# A nanobody against a plant cupin domain

The starting design was a 126-residue nanobody that lay against its target, a cupin type-2 domain-containing protein from green plants, using its CDR2 and CDR3 loops.

Target sequence: MRERLQAEGYRVTRYAFPPGTEFPEHTHGVHKKDSILSGRFLFRMDGTDVILEAGDCIEVPAGKPHYARVVGDDAVDFIDASRI

Starting design: QVQLVESGGGLVQAGGSLRLSCAASGRTISTYNVGWFRQAPGKEREIVGAILWRVRATYYADSVRGRVTISRDYAQNTVYLQMNSLKPEDTAVYYCAAGRDDGFFPIDDPSDWDYWGQGTQVTVSS

Residues are numbered sequentially along each chain, without an antibody numbering scheme. All structures and binding outcomes described here were computed rather than measured.

In CDR3, the binder's Gly103 and Phe105 made backbone hydrogen bonds with target Arg14 and Ala16, much as neighbouring β-strands do. Binder Asp101 hydrogen-bonded to target Tyr15, and Asp102 formed a salt bridge with target Arg11. In CDR2, Val55 sat against target Tyr15, Phe17, Phe23 and Asp80, Ala57 touched target Phe23, and Thr58 paired its backbone with target Glu22.

Each candidate carried several changes to the binder and was compared with the parent sequence, meaning the best design up to that point.

## CDR2 and its target partners, Arg11 to Pro24

The first candidate combined Arg54Tyr, Ala57Gly and Phe105Tyr, and all told it was predicted to bind more weakly. Tyr54 removed a positive charge from beside target Arg11 and hydrogen-bonded to target Ser82, while Tyr105 kept its predecessor's contacts. However, Gly57 only grazed target Phe23, and binder Asp102 lost its salt bridge. Those losses may have outweighed the relief from repulsion.

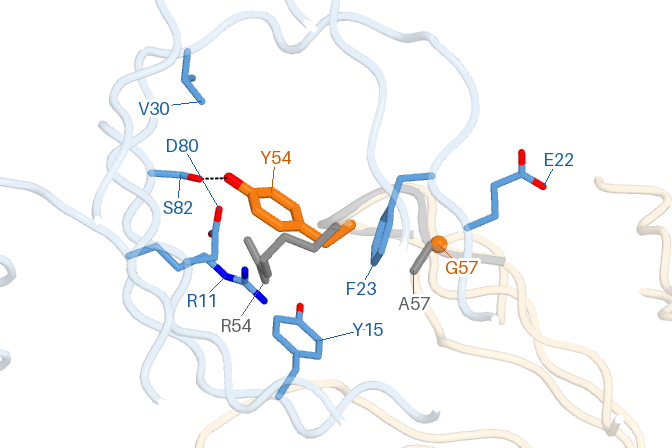
Arg54Tyr and Ala57Gly near target Arg11, Phe23 and Ser82, with old side chains gray, new ones orange and target residues blue. In every panel, a dashed line is a polar contact in that particular model; the discussion ignores those that don't recur across predictions.

The predicted effect of Arg54Tyr, Ile107Val and Asp108Glu was to reduce binding. Tyr54 again reached target Ser82, Glu108 settled against target Pro18, and binder Asp101 gained a salt bridge with target Arg11. Val107, one carbon smaller than isoleucine, made a backbone bond to target Ala16 but lost target Phe17. That lost packing was one possible cause, and Tyr54, shared with the previous candidate, was another.

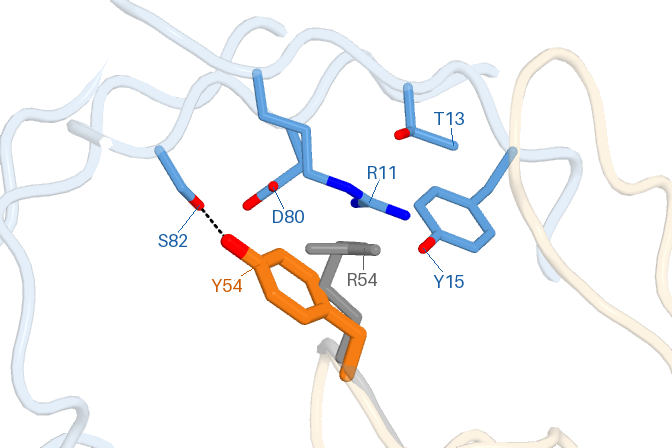
Arg54Tyr among target Arg11, Tyr15 and Ser82.

Tyr59Phe, Asp101Asn and Phe104Met left the binder's modelled hold on the target far looser. No reliable bound arrangement emerged, so there were no new contacts to inspect. The changes removed a hydroxyl near target Pro18, a negative charge beside target Tyr15 and an aromatic ring lying along target Arg14 to Ala16.

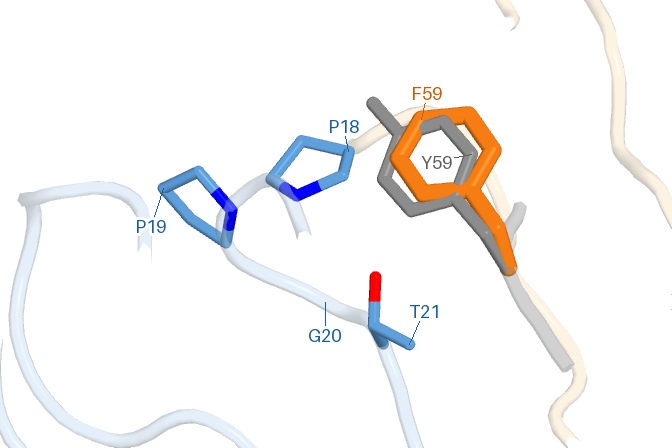
Tyr59Phe beside target Pro18 and Thr21.

Modelling suggested that with Thr58Lys and Tyr59Phe the binder gained affinity. Lys58 kept the backbone bond to target Glu22, and its longer side chain reached target Pro24. Phe59 rested on target Pro18 and Thr21 as tyrosine had, suggesting that the ring could do this job without a hydroxyl. Neither change could be credited alone, and both were carried into the new parent sequence.

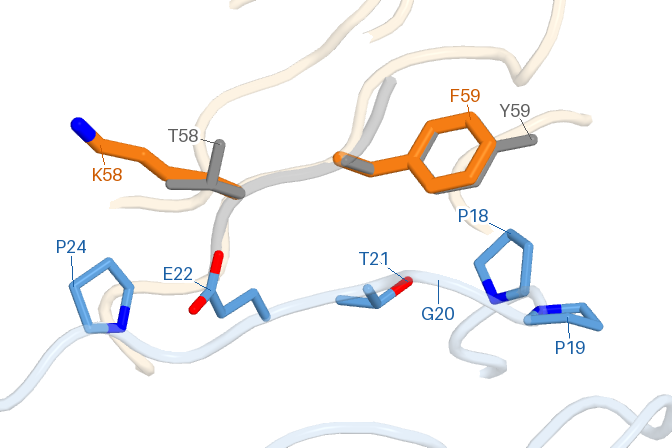
Thr58Lys and Tyr59Phe along target Pro18, Thr21, Glu22 and Pro24.

## The contacts with target Phe23 and Tyr15

The Ala57Val and Gly103Glu candidate was predicted to bind far more weakly, and it could not be placed with confidence. Both changes enlarged small residues at close contacts. Branched valine may have crowded target Phe23, while glutamate may have disturbed the backbone pairing with target Arg14, since glycine can adopt conformations that other residues resist.

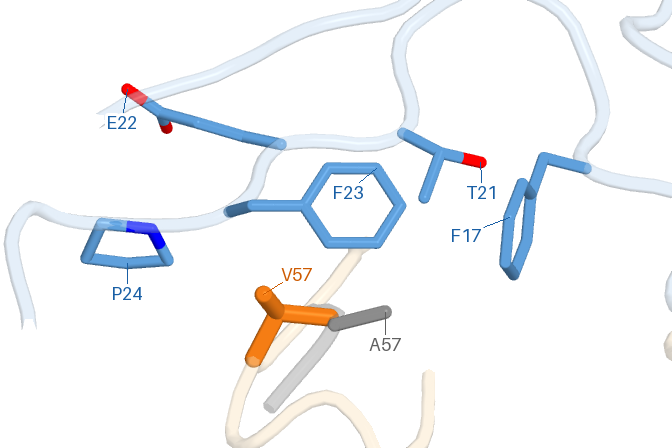
Ala57Val near target Phe23, with the variant laid onto the earlier design's pose.

The computed effect of Ala57Asp, Lys58Leu and Asp101Ile was a large reduction in binding. The model gave no dependable complex. Aspartate would have brought a charge against the nonpolar ring of target Phe23, and isoleucine could not reproduce Asp101's side-chain hydrogen bond to target Tyr15. Leu58 could in principle have kept the backbone bond to target Glu22, making it the less obvious suspect.

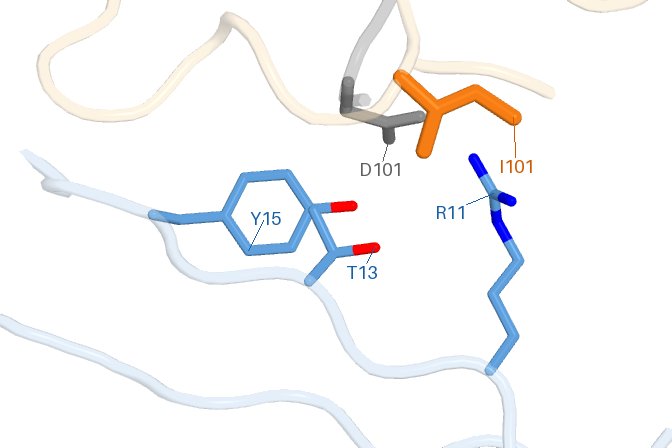
Asp101Ile near target Arg11, Thr13 and Tyr15, overlaid on the earlier design's pose.

Asp102Ser, Phe104Trp and Asp108Phe left the predicted hold much looser, with the binder's position uncertain. Serine gave up the charge that had paired with target Arg11. The other changes put bulkier groups against target Arg14 to Ala16 and Pro18. Lost attraction and crowding were both plausible.

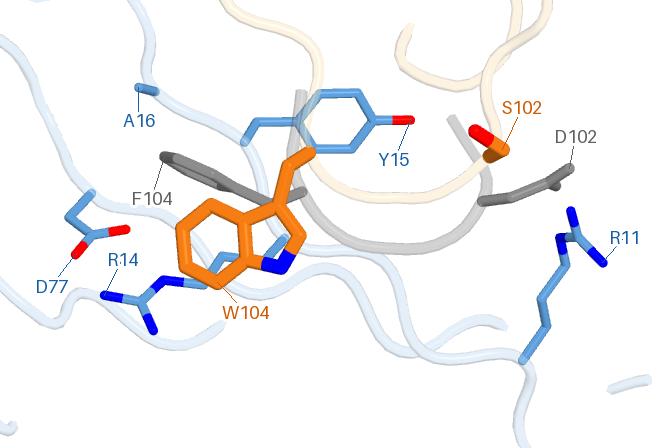
Asp102Ser and Phe104Trp near target Arg11, Arg14 and Ala16.

With Arg56Leu, Ala57His and Ile107Leu, modelling indicated a large loss of affinity. No convincing pose was found. Leucine shortened the side chain that had lain on target His26, histidine put a ring where a methyl group had met target Phe23, and Leu107 shifted the branch point facing target Phe17. Limited room at position 57 would fit all three larger residues tried there.

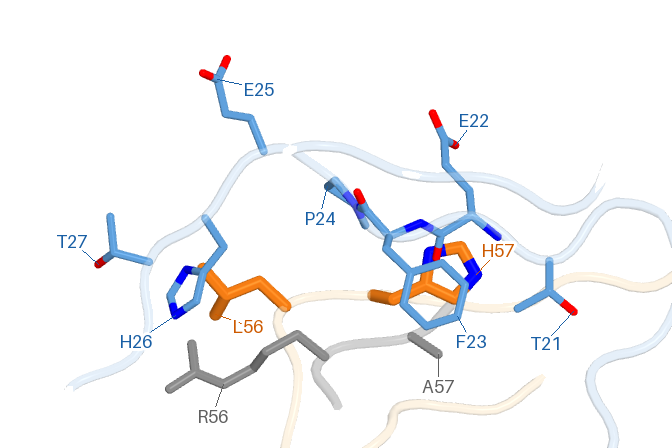
Arg56Leu and Ala57His near target Phe23 and His26, laid onto the earlier design's pose.

Overall, the Asp101Tyr and Ile107Phe candidate was expected to bind far more weakly. It lacked a trustworthy pose. Both changes introduced large rings where compact side chains had already fitted, against target Thr13 and Tyr15 for Asp101 and target Phe17 and Pro18 for Ile107. Either might have held CDR3 away from the strand.

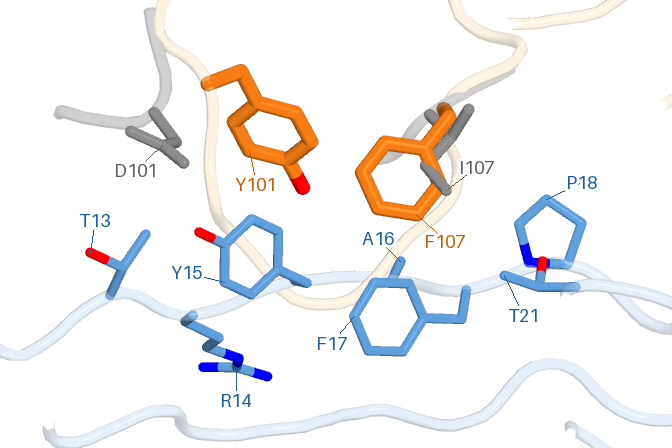
Asp101Tyr and Ile107Phe along target Thr13 to Pro18, superimposed on the earlier design's pose.

The predicted result of Leu52Phe and Asp101Ser was sharply reduced binding, without a well-defined complex. Both positions had touched target Tyr15, which now faced a bulkier group at 52 and a shorter, neutral one at 101. Four different replacements of Asp101 had accompanied large losses. This pointed to a role for its carboxylate, although none was tested alone.

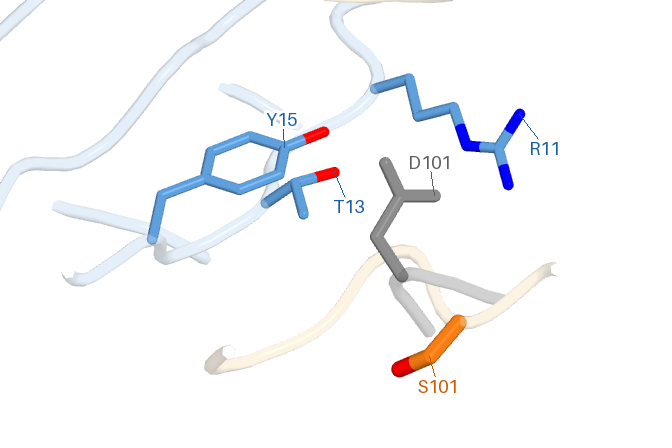
Asp101Ser beside target Arg11, Thr13 and Tyr15.

## CDR3 along target Arg14 to Pro18

Lys58Thr, Phe104Tyr and Pro106Glu left the modelled hold tighter than that of the parent sequence. Glu106 packed on target Ala16, which proline had hardly reached. Tyr104 kept target Arg14 but lost Tyr15 and Ala16, Thr58 gave up target Pro24, and binder Ile107 lost a backbone bond to target Ala16.

These contacts did not readily explain the gain. Tyrosine's polar tip may have suited the neighbouring arginine, or removing proline may have let the loop settle. This candidate became the parent sequence, retaining Phe59 from before.

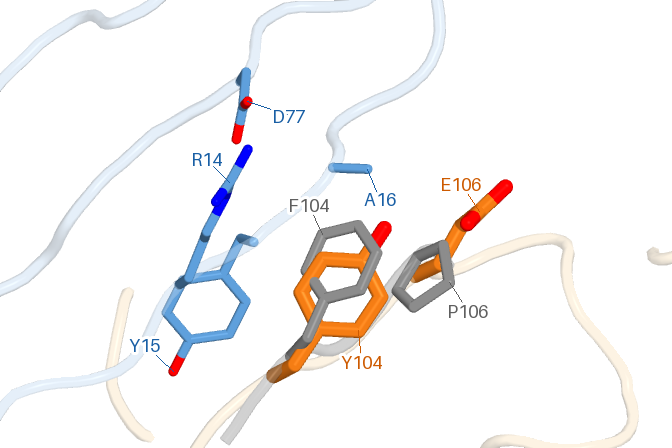
Phe104Tyr and Pro106Glu near target Arg14, Tyr15 and Ala16.

Modelling suggested that with Trp53Tyr, Phe59Tyr and Tyr104Phe the binder lost affinity. Position 53 had no lasting target contact in either form, and Tyr59 kept the same partners. Phe104 regained target Tyr15 and Ala16, and binder Asp101 added a salt bridge with target Arg11. The added contacts could not account for a loss; the missing hydroxyl at 104 or a shift in CDR2's shape might have.

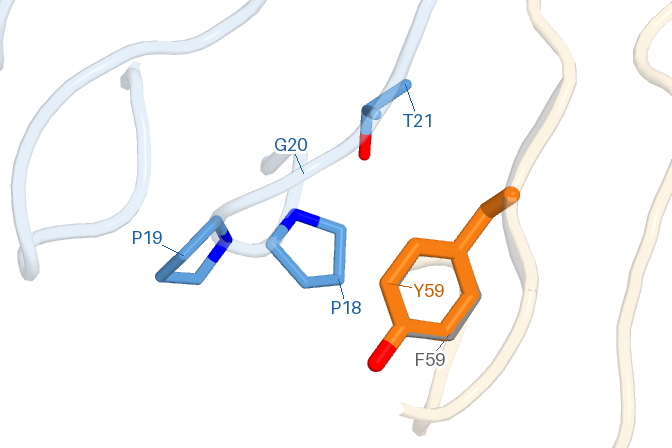
Phe59Tyr against target Pro18 and Thr21.

All told, the Tyr104Trp and Ile107Leu candidate was computed to bind more weakly. Trp104 touched target Ala16 as well as Arg14, but Leu107 kept only target Pro18 and lost Phe17. Framework Arg65 of the binder also stopped packing on target Gly20. The larger ring or the altered branching may have shifted how the binder sat.

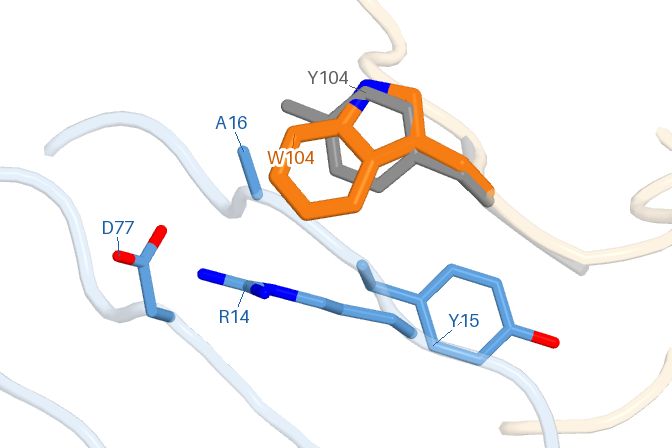
Tyr104Trp beside target Arg14, Tyr15 and Ala16.

The modelled effect of Phe105His and Ile107Val was to reduce binding greatly. His105 preserved the backbone bonds and the contact with target Tyr15, and Val107 still met target Phe17 and Pro18. Elsewhere, the binder lost Asp102's salt bridge, Asp101's packing on target Thr13 and Arg54's bond with target Lys32. Smaller side chains, one also more polar, may have supported CDR3 less well.

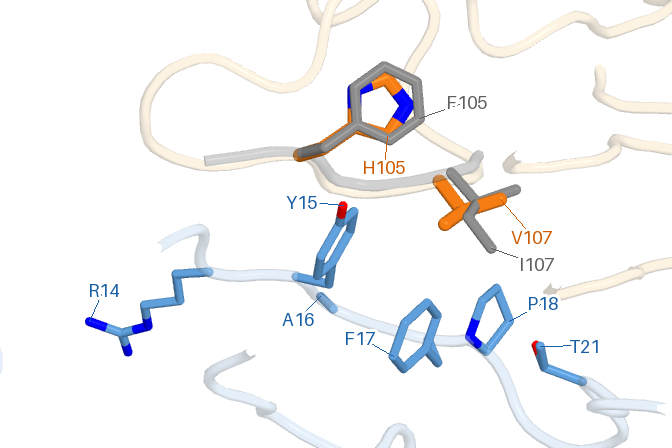
Phe105His and Ile107Val along target Tyr15, Phe17 and Pro18.

## The Pro18 patch and the surrounding contacts

Ile29Leu, Phe59Tyr and Glu106Thr left the predicted hold about as it was, and the parent sequence stayed. Position 29, in CDR1, made no steady contact before or after. Tyr59 kept target Pro18 and Thr21, and Thr106 packed on target Ala16 as glutamate had. A negative charge at 106 therefore seemed dispensable.

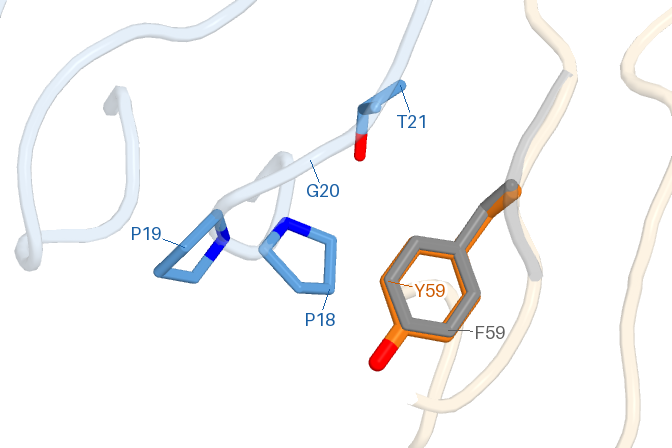
Phe59Tyr near target Pro18, Gly20 and Thr21.

Modelling suggested that with Thr58Lys, Phe59Tyr and Ile107Leu the binder roughly retained its affinity, so nothing was carried forward. Lys58 reached target Pro24 again, Tyr59 kept its partners, and Leu107 lost target Phe17. The effects may have been small or may have offset one another. Leucine was evidently tolerable here, which cast some suspicion on Trp104 in the earlier pairing.

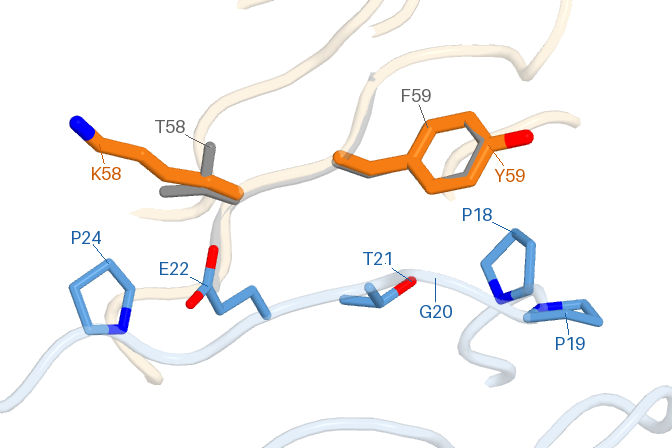
Thr58Lys and Phe59Tyr along target Pro18, Thr21, Glu22 and Pro24.

The Arg56Gly and Ile107Gln candidate was predicted to bind far more weakly, and its placement was unresolved. In the parent sequence, Arg56 lay on target His26 and His28 and hydrogen-bonded to the backbone of target Thr27. Glycine removed that side chain entirely, while glutamine brought a polar amide to the nonpolar patch of target Phe17 and Pro18.

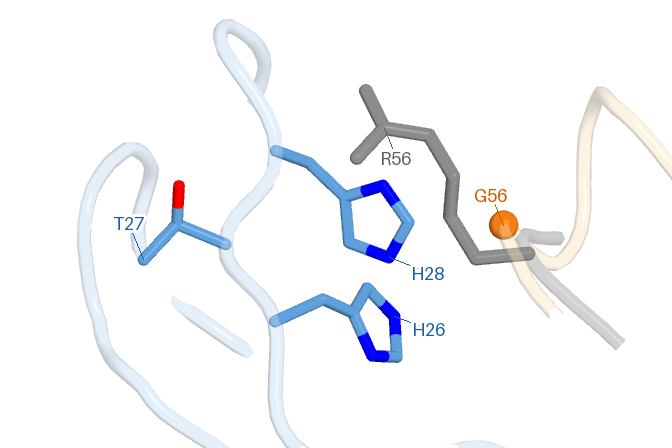
Arg56Gly near target His26, Thr27 and His28, laid onto the earlier design's pose.

The computed consequence of Tyr104Leu and Ile107Gly was a steep fall in binding. No credible complex was obtained. Leucine lacked the flat ring that had lain on target Arg14, and glycine offered no side chain to target Phe17 and Pro18. CDR3 had probably lost support at both places.

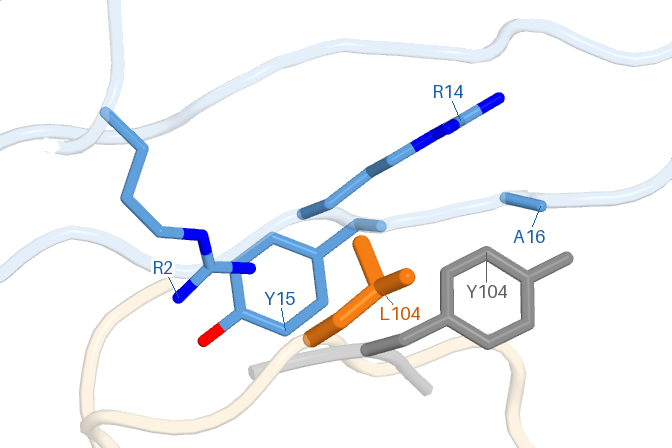
Tyr104Leu beside target Arg14, Tyr15 and Ala16.

Thr58Ile, Phe105Ile and Asp108Pro left the predicted hold looser. Ile58 added target Pro24, Ile105 kept the backbone bonds and target Tyr15, and Pro108 still touched target Pro18. Yet binder Asp102 lost its salt bridge and Asp101 its packing on target Thr13. The same losses had accompanied tyrosine and histidine at 105, suggesting that phenylalanine helped position the loop.

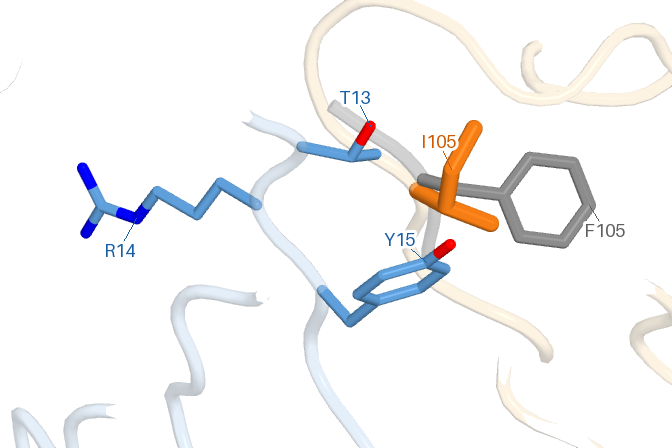
Phe105Ile near target Thr13, Arg14 and Tyr15.

## The interface as a whole

The best design came from the Lys58Thr, Phe104Tyr and Pro106Glu candidate. It differed from the start by Tyr59Phe, Phe104Tyr and Pro106Glu and was predicted to bind far better, although its modelled interface was only moderately certain.

Final design: QVQLVESGGGLVQAGGSLRLSCAASGRTISTYNVGWFRQAPGKEREIVGAILWRVRATFYADSVRGRVTISRDYAQNTVYLQMNSLKPEDTAVYYCAAGRDDGYFEIDDPSDWDYWGQGTQVTVSS

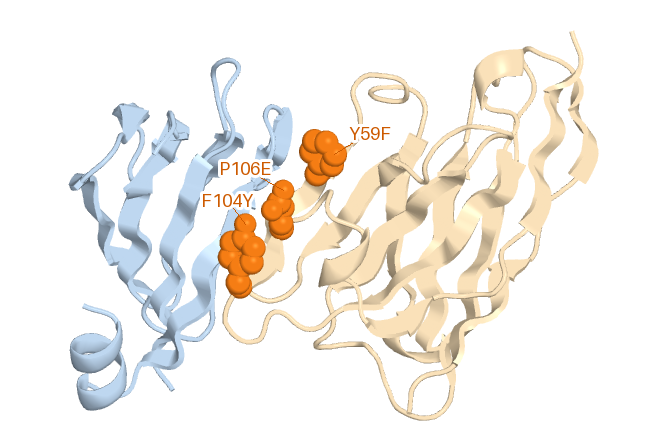
The whole final complex, with the target pale blue, the binder pale orange and side chains that differ from the start as orange spheres.

Because changes always came in groups, the preferences at single positions remained inferences. In CDR3, the predictions favored keeping the backbone of binder Gly103 and Phe105 paired with target Arg14 and Ala16. They also favored Asp101 beside target Tyr15, Asp102 opposite target Arg11, tyrosine at 104 on target Arg14 and phenylalanine at 105 on target Tyr15. Position 107 suited a medium-sized aliphatic side chain against target Phe17 and Pro18, with isoleucine the safest. Glutamate and threonine both appeared acceptable at 106.

In CDR2, the predictions favored alanine at 57 against target Phe23, the long Arg56 reaching target His26 to His28, and either phenylalanine or tyrosine at 59 on target Pro18. Position 58 accepted threonine or lysine, with its backbone bonded to target Glu22. Val55 occupied the central aromatic patch but was never varied.

The predictions weighed against enlarging position 57, replacing either Asp101 or Asp102, and putting an aromatic, polar or glycine residue at 107. Candidates that replaced Arg54 with tyrosine also fared worse, despite removing a like charge near target Arg11. Extra contacts alone were a poor guide, and the models generally favored designs that preserved the strand pairing together with the polar contacts beside it.